Client: The target is a Zn-dependent protease with TPR repeats from Pandoraea.

Target sequence: MTSPKKSRPRLDPQQVTLALFLAHTYLEYHLPAKANALLHALQVSGAATGNVYVLRAIALVRMEKPEQALALLDEAALKGELAPGYHLVRAQALAVSGRHGEATEAFRCFMDSPESAYAPETPGQGILRDRRISQD

Starting binder: MSKEEFIEFVKELLEVYETNVEIVDEAINDPEVEKRAEKELKEFKEELMRKAENGEITPVEALKEVLSKIYKLFFN

A model of the two together, with the target as the first chain:
Amino acid sequence: MTSPKKSRPRLDPQQVTLALFLAHTYLEYHLPAKANALLHALQVSGAATGNVYVLRAIALVRMEKPEQALALLDEAALKGELAPGYHLVRAQALAVSGRHGEATEAFRCFMDSPESAYAPETPGQGILRDRRISQD
Amino acid sequence: MSKEEFIEFVKELLEVYETNVEIVDEAINDPEVEKRAEKELKEFKEELMRKAENGEITPVEALKEVLSKIYKLFFN
């Protein structure tokens, strides 16, 4: 026999995964308001990790709400919920807000972070660069 | 969260669900399936809004219900 249930309903991992997948899809298809709605709901539900904060900040910047994005990123930092992209999105939000000196410093933080090591290869890397076409 | 903020929260979640219903309806492209989905959408919206207005549901419970409905759209 199971014990009587004492906890409130919570999101199970599959529901969190679905919400994140949909939010990412909405951002790719230029629906940032819907992505923001889901990500906000994840936060309210106690399921906010650093990825939720970063994705929601992206959504807010695309909605032309960079001040809200910055407030959210500050909250993430205070809670220790940092994830890849934090500094880059912060730089973007600062730039859109006209705070260019701060945006430059945030971008420097991104360049100094471990996440920048996963940046795409420079143009020309990974592209076939035979000085002559090898078929010759 | 204020009552007004909570009602807007639920409305936004319902818009997300509606968007997914539209995606599935368009992909299936079957009028009988679409008619049934529209009826289910209307009924779900009315019931969830009623619960929210009456204080019968929390934000977590509302999100769980919406995600459960979306899951069933794609995997049922």

Every structure and outcome here comes from computer prediction rather than measurement.

What happens with glutamine in place of the binder's Leu13?

Consultant: That candidate is predicted to bind worse. Leu13, in the first helix, only grazes the target's Ala37, Leu38 and Ala41. Glutamine hydrogen-bonds to the backbone of Ala37 and rests against Ala41, but the binder's Val16 loses contact with the target's Lys34. One new bond may not repay putting a polar group on this greasy patch. The starting design remains the template.

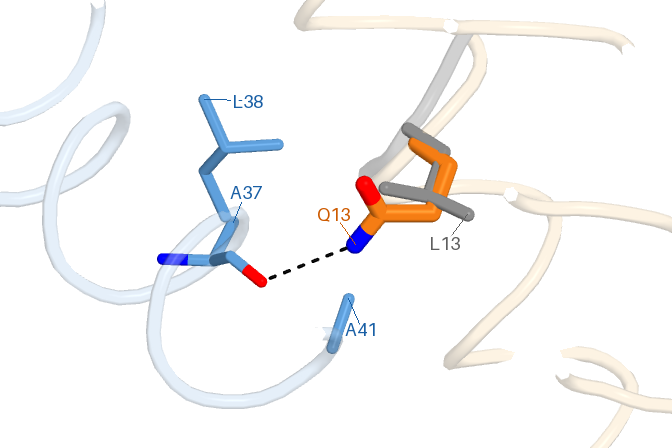
Glutamine in place of Leu13 beside target Ala37, Leu38 and Ala41, with the old side chain gray, the new one orange and the target's residues blue. Each close-up shows one of several predicted models, with close polar atoms joined by dashes; the text counts only contacts that most of the models share.

Client: And valine in place of Thr19, on the same helix?

Consultant: It is predicted to diminish binding sharply. Both side chains lie against the target's Lys34, yet the binder shifts position and its Tyr71 comes away from the target's Gln14. Valine merely trades threonine's hydroxyl for a methyl, and the local contacts don't explain so large an effect.

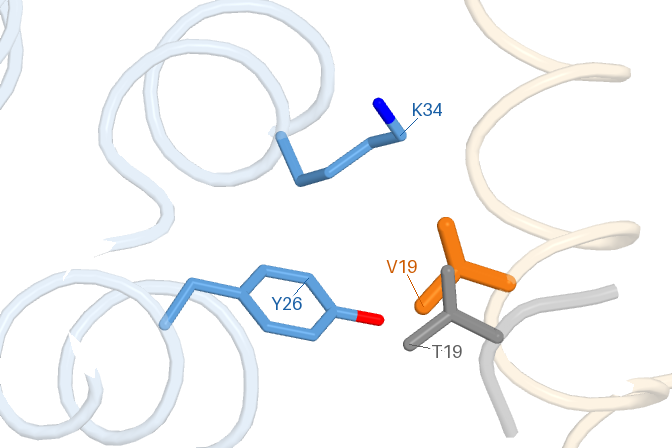
Valine in place of Thr19, with target Tyr26 and Lys34.

Client: What about alanine in place of Val60, glutamate in place of Leu67 and glutamine in place of Ile70, together?

Consultant: The combination is predicted to bind far worse, with no reliable placement on the target. In the template, these third-helix residues cover a long strip of the target: Val60 meets Arg10 and Ser45, Leu67 meets Gln15, Leu18 and Ala19, and Ile70 meets Leu18 and Leu22. Charged and polar groups probably suit those leucines poorly, though no single change can be blamed.

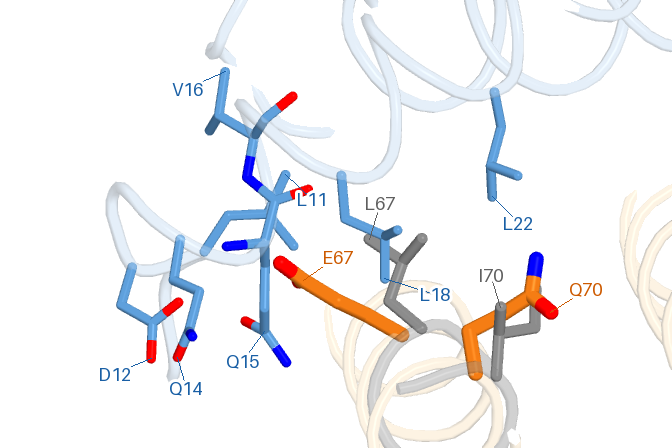
Glutamate in place of Leu67 and glutamine in place of Ile70, overlaid on the template's pose near target Gln15, Leu18 and Leu22.

Client: How does arginine in place of Ser68 fare?

Consultant: Predicted binding is about the same. Ser68, in the third helix, just brushes the target's Gln15, and arginine finds no lasting partner. The binder's Tyr71 stops leaning on the target's Gln14, at no evident cost. Position 68 seems peripheral, and the template keeps its serine.

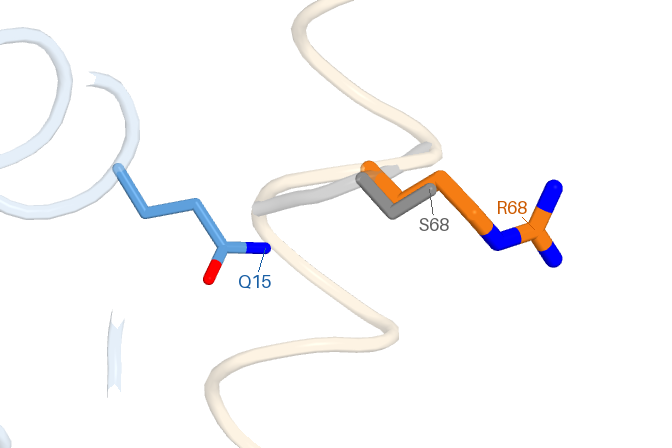
Arginine in place of Ser68, with target Gln15.

Client: Suppose we have phenylalanine in place of Val60.

Consultant: Then the binder is predicted to bind worse. The ring keeps valine's contacts with the target's Arg10 and Ser45 and adds Pro9 and Leu11. However, the binder's Glu61 and Lys64 both lose Pro9, and Lys64 loses its hydrogen bond to the Arg10 backbone. The extra bulk appears to displace its neighbors from this target loop.

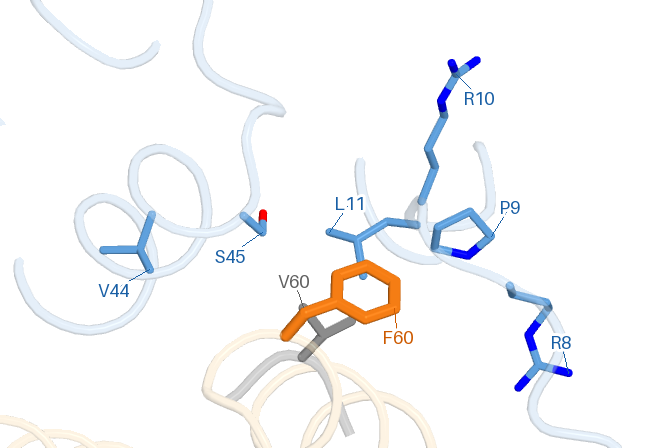
Phenylalanine in place of Val60, with target Pro9, Arg10, Leu11 and Ser45.

Client: What of isoleucine in place of Phe9, along with tyrosine in place of both Glu15 and Asn20?

Consultant: Together they are predicted to diminish binding greatly, leaving no trustworthy model of the complex. In the template's first helix, Phe9 sits on the target's Ala41 and Val44, Glu15 skims Lys34, and Asn20 hydrogen-bonds to Tyr26. The added rings might crowd the interface, but this candidate can't separate the three effects.

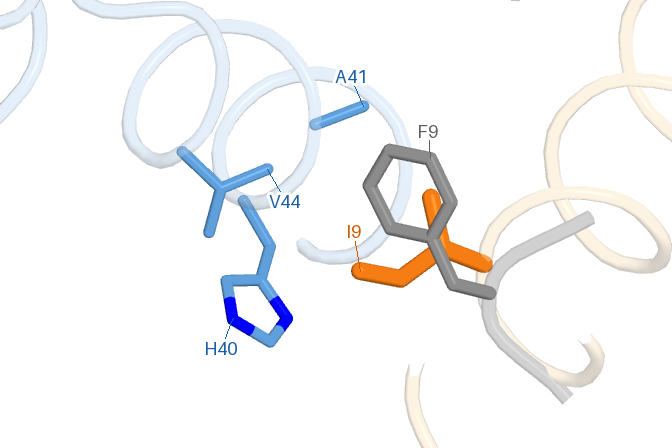
Isoleucine in place of Phe9, with target His40, Ala41 and Val44.

Client: And isoleucine in place of Lys64?

Consultant: This one is predicted to bind worse. Lys64, in the third helix, lies along the target's Pro9, Arg10 and Leu11 and hydrogen-bonds to the Arg10 backbone and to Gln15. Isoleucine preserves the packing but none of those bonds. The binder's Val60 also loses the target's Arg10, and Tyr71 loses Gln14. Lysine likely fits because it offers both a greasy stem and a polar tip.

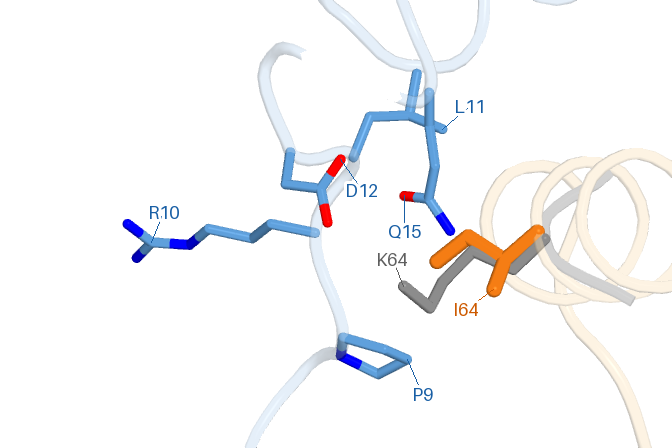
Isoleucine in place of Lys64, with target Pro9, Arg10, Leu11 and Gln15.

Client: What does isoleucine in place of Phe9 do alone?

Consultant: It leaves predicted binding essentially unchanged. Isoleucine covers the target's Ala41 and Val44, as phenylalanine does, and reaches His40. The binder's Leu13 settles onto the target's Ala41, while Lys64 leaves Pro9. An aromatic ring thus seems dispensable, and the earlier triple's loss probably involves one or both tyrosines. Phe9 stays in the template.

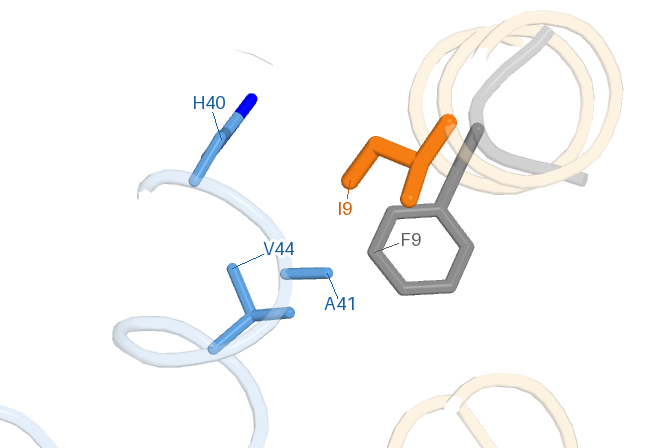
Isoleucine in place of Phe9 as a single change, with target His40, Ala41 and Val44.

Client: How about valine in place of Tyr71?

Consultant: That change is predicted to diminish binding. Near the end of the third helix, Tyr71 leans on the target's Gln14 and hydrogen-bonds to it. Valine gives up both interactions and hardly reaches the target's Leu18, so it is probably too short to span the gap.

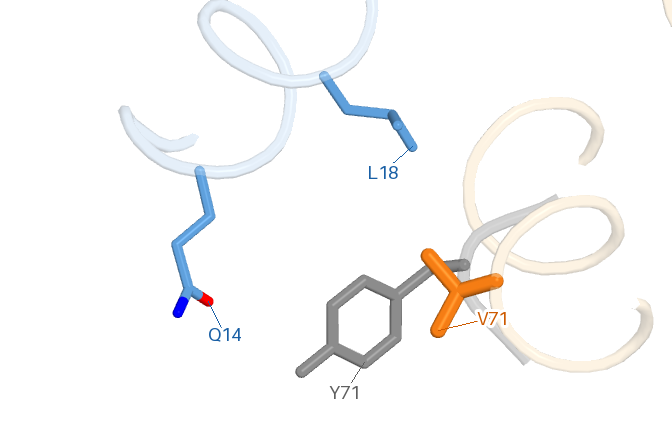
Valine in place of Tyr71, with target Gln14 and Leu18.

Client: And aspartate in place of Glu61?

Consultant: The prediction shows no real difference in binding. Aspartate keeps the charge but is one carbon shorter, and contact with the target's Pro9 fades. The binder's neighboring Val60 picks up Pro9, perhaps compensating. The template is unaltered.

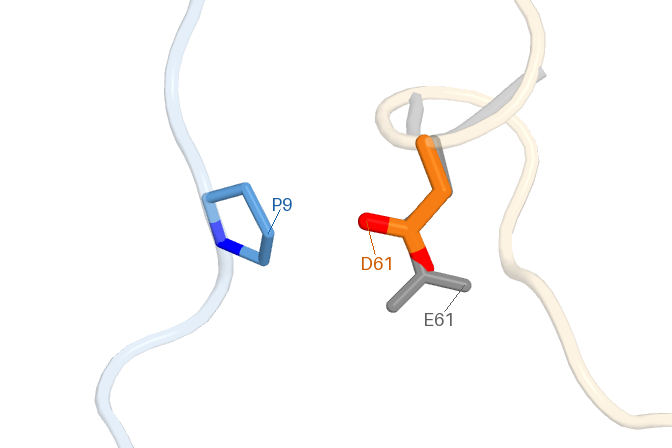
Aspartate in place of Glu61, with target Pro9.

Client: What follows from tryptophan in place of Phe9?

Consultant: The candidate is predicted to bind much worse, and its position on the target becomes uncertain. The spot over the target's Ala41 and Val44 accepts phenylalanine or isoleucine, so tryptophan's double ring is plausibly too large. There are no dependable new contacts to confirm that.

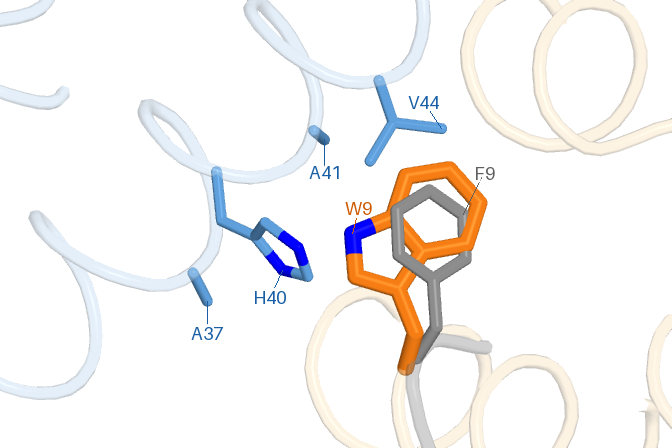
Tryptophan in place of Phe9, overlaid on the template's pose near target Ala37, His40, Ala41 and Val44.

Client: What about threonine in place of Val60?

Consultant: Threonine is predicted to boost binding. It sits against the target's Arg10 and Ser45 just as valine does, and the binder's Lys64 now also packs against the target's Gln15. With valine's shape plus a hydroxyl, threonine may suit these polar neighbors without phenylalanine's crowding. This candidate becomes the template.

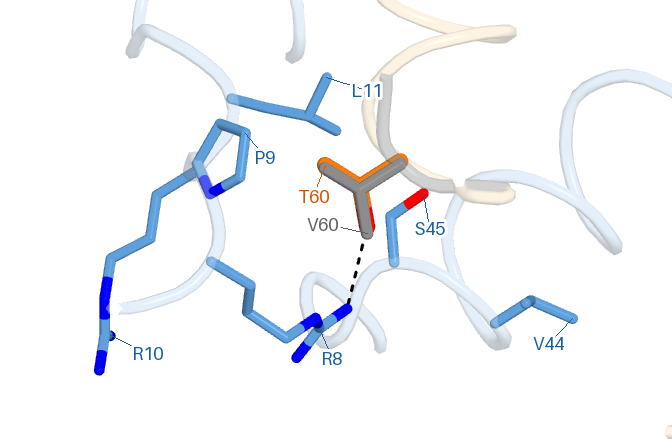
Threonine in place of Val60, with target Pro9, Arg10 and Ser45.

Client: And arginine in place of the binder's Val16?

Consultant: It is predicted to bind far worse, with no convincing docked arrangement. Val16, in the first helix, nestles among the target's Tyr26, Lys34 and Leu38. A long, positive side chain probably fits badly in that largely nonpolar space, especially beside a lysine.

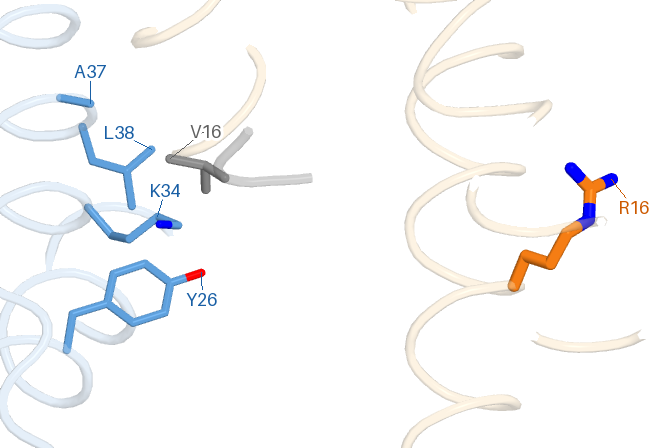
Arginine in place of Val16, overlaid on the template's pose near target Tyr26, Lys34 and Leu38.

Client: How does alanine in place of Asn20 turn out?

Consultant: With alanine, the binder is predicted to bind better. Asparagine's hydrogen bond to the target's Tyr26 gives way to bonds from the binder's backbone at Ala20 and Val16. The binder's Thr19 also comes to rest on Tyr26, and Ile23 on the target's Tyr29. The smaller side chain seemingly lets the helix draw closer to these rings. Ala20 joins Thr60 in the template.

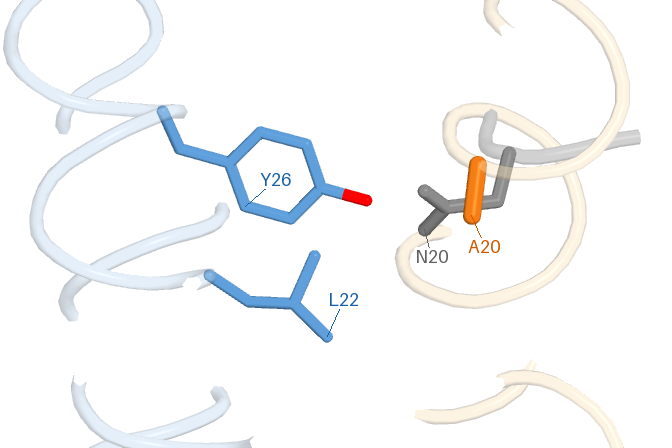
Alanine in place of Asn20, with target Leu22 and Tyr26.

Client: What about alanine in place of Thr19, isoleucine in place of Val21 and arginine in place of Glu53?

Consultant: The set is predicted to boost binding. Where Thr19 rests on the target's Tyr26, alanine touches both Tyr26 and Lys34, although the binder's Lys64 loses the target's Pro9. Position 21, in the first helix, and position 53, in the second, make no persistent target contact before or after. Closer packing at 19 is plausible, but the other changes could act through the binder's fold, so the credit can't be assigned. All three enter the template.

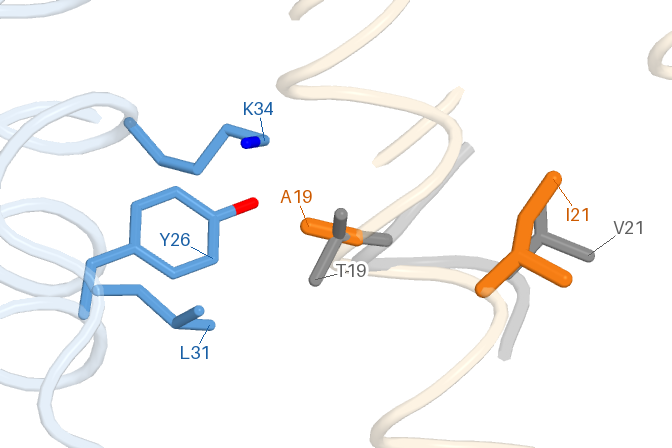
Alanine in place of Thr19 and isoleucine in place of Val21, with target Tyr26, Leu31 and Lys34.

Client: And asparagine in place of Phe9?

Consultant: That is predicted to diminish binding severely. Asparagine hydrogen-bonds to the backbone of the target's Ala37 but abandons Ala41 and Val44. The binder's Met1 and Leu13 gain contacts, while farther along, Glu15 loses the target's Lys34, and Ala19 and Ala20 lose Tyr26. Without a hydrophobic anchor, the first helix apparently sits differently.

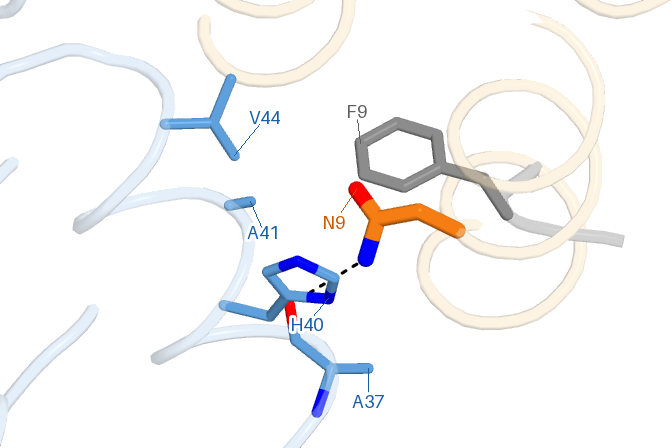
Asparagine in place of Phe9, with target Ala37, His40, Ala41 and Val44.

Client: What happens with tryptophan in place of Tyr71?

Consultant: It is predicted to bind about equally well. In this template, Tyr71 lies on the target's Leu18, and tryptophan does likewise. Either ring seems to supply the reach that valine lacks. Tyrosine stays.

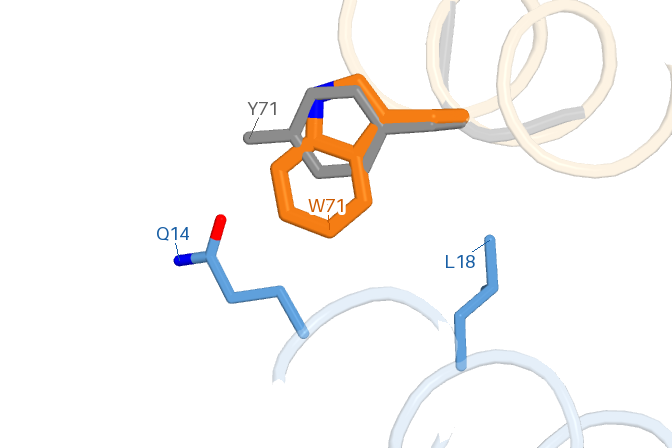
Tryptophan in place of Tyr71, with target Gln14 and Leu18.

Client: Which design comes out best overall?

Consultant: The current template, carrying Ala19, Ala20, Ile21, Arg53 and Thr60. It is predicted to bind far better than the starting design, with a confidently modelled interface. There, the binder's Thr60 hydrogen-bonds to the target's Ser45, and Lys64 forms a salt bridge with the target's Asp12.

Final sequence: MSKEEFIEFVKELLEVYEAAIEIVDEAINDPEVEKRAEKELKEFKEELMRKARNGEITPTEALKEVLSKIYKLFFN

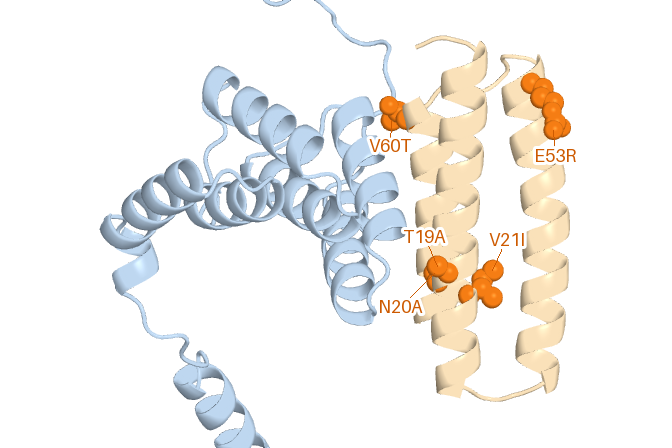
The whole final complex, with the target pale blue, the binder pale orange and the side chains that differ from the start as orange spheres.

Client: So what does this target want from a binder?

Consultant: The predictions favor two helices with nonpolar faces and polar groups at the edge. On the binder's first helix, position 9 needs a medium-to-large hydrophobe, phenylalanine or isoleucine, over the target's Ala41 and Val44. Leu13 and Val16 suit the patch around the target's Leu38. Alanine is favored at 20, beside the target's Tyr26, and perhaps at 19.

On the third helix, Leu63, Leu67, Ile70 and Phe74 cover the target's Leu11, Leu18, Leu22 and Leu42, though none is tested alone. The predictions favor small, polar threonine at 60, lysine at 64 for its hydrogen bonds and charge, and a large ring at 71. Positions 61 and 68 tolerate the changes tried.

They disfavor excess bulk, such as tryptophan at 9 or phenylalanine at 60, as well as valine at 19 or 71 and isoleucine at 64. They also disfavor polar or charged side chains at 9, 13 and 16, even where a new hydrogen bond forms.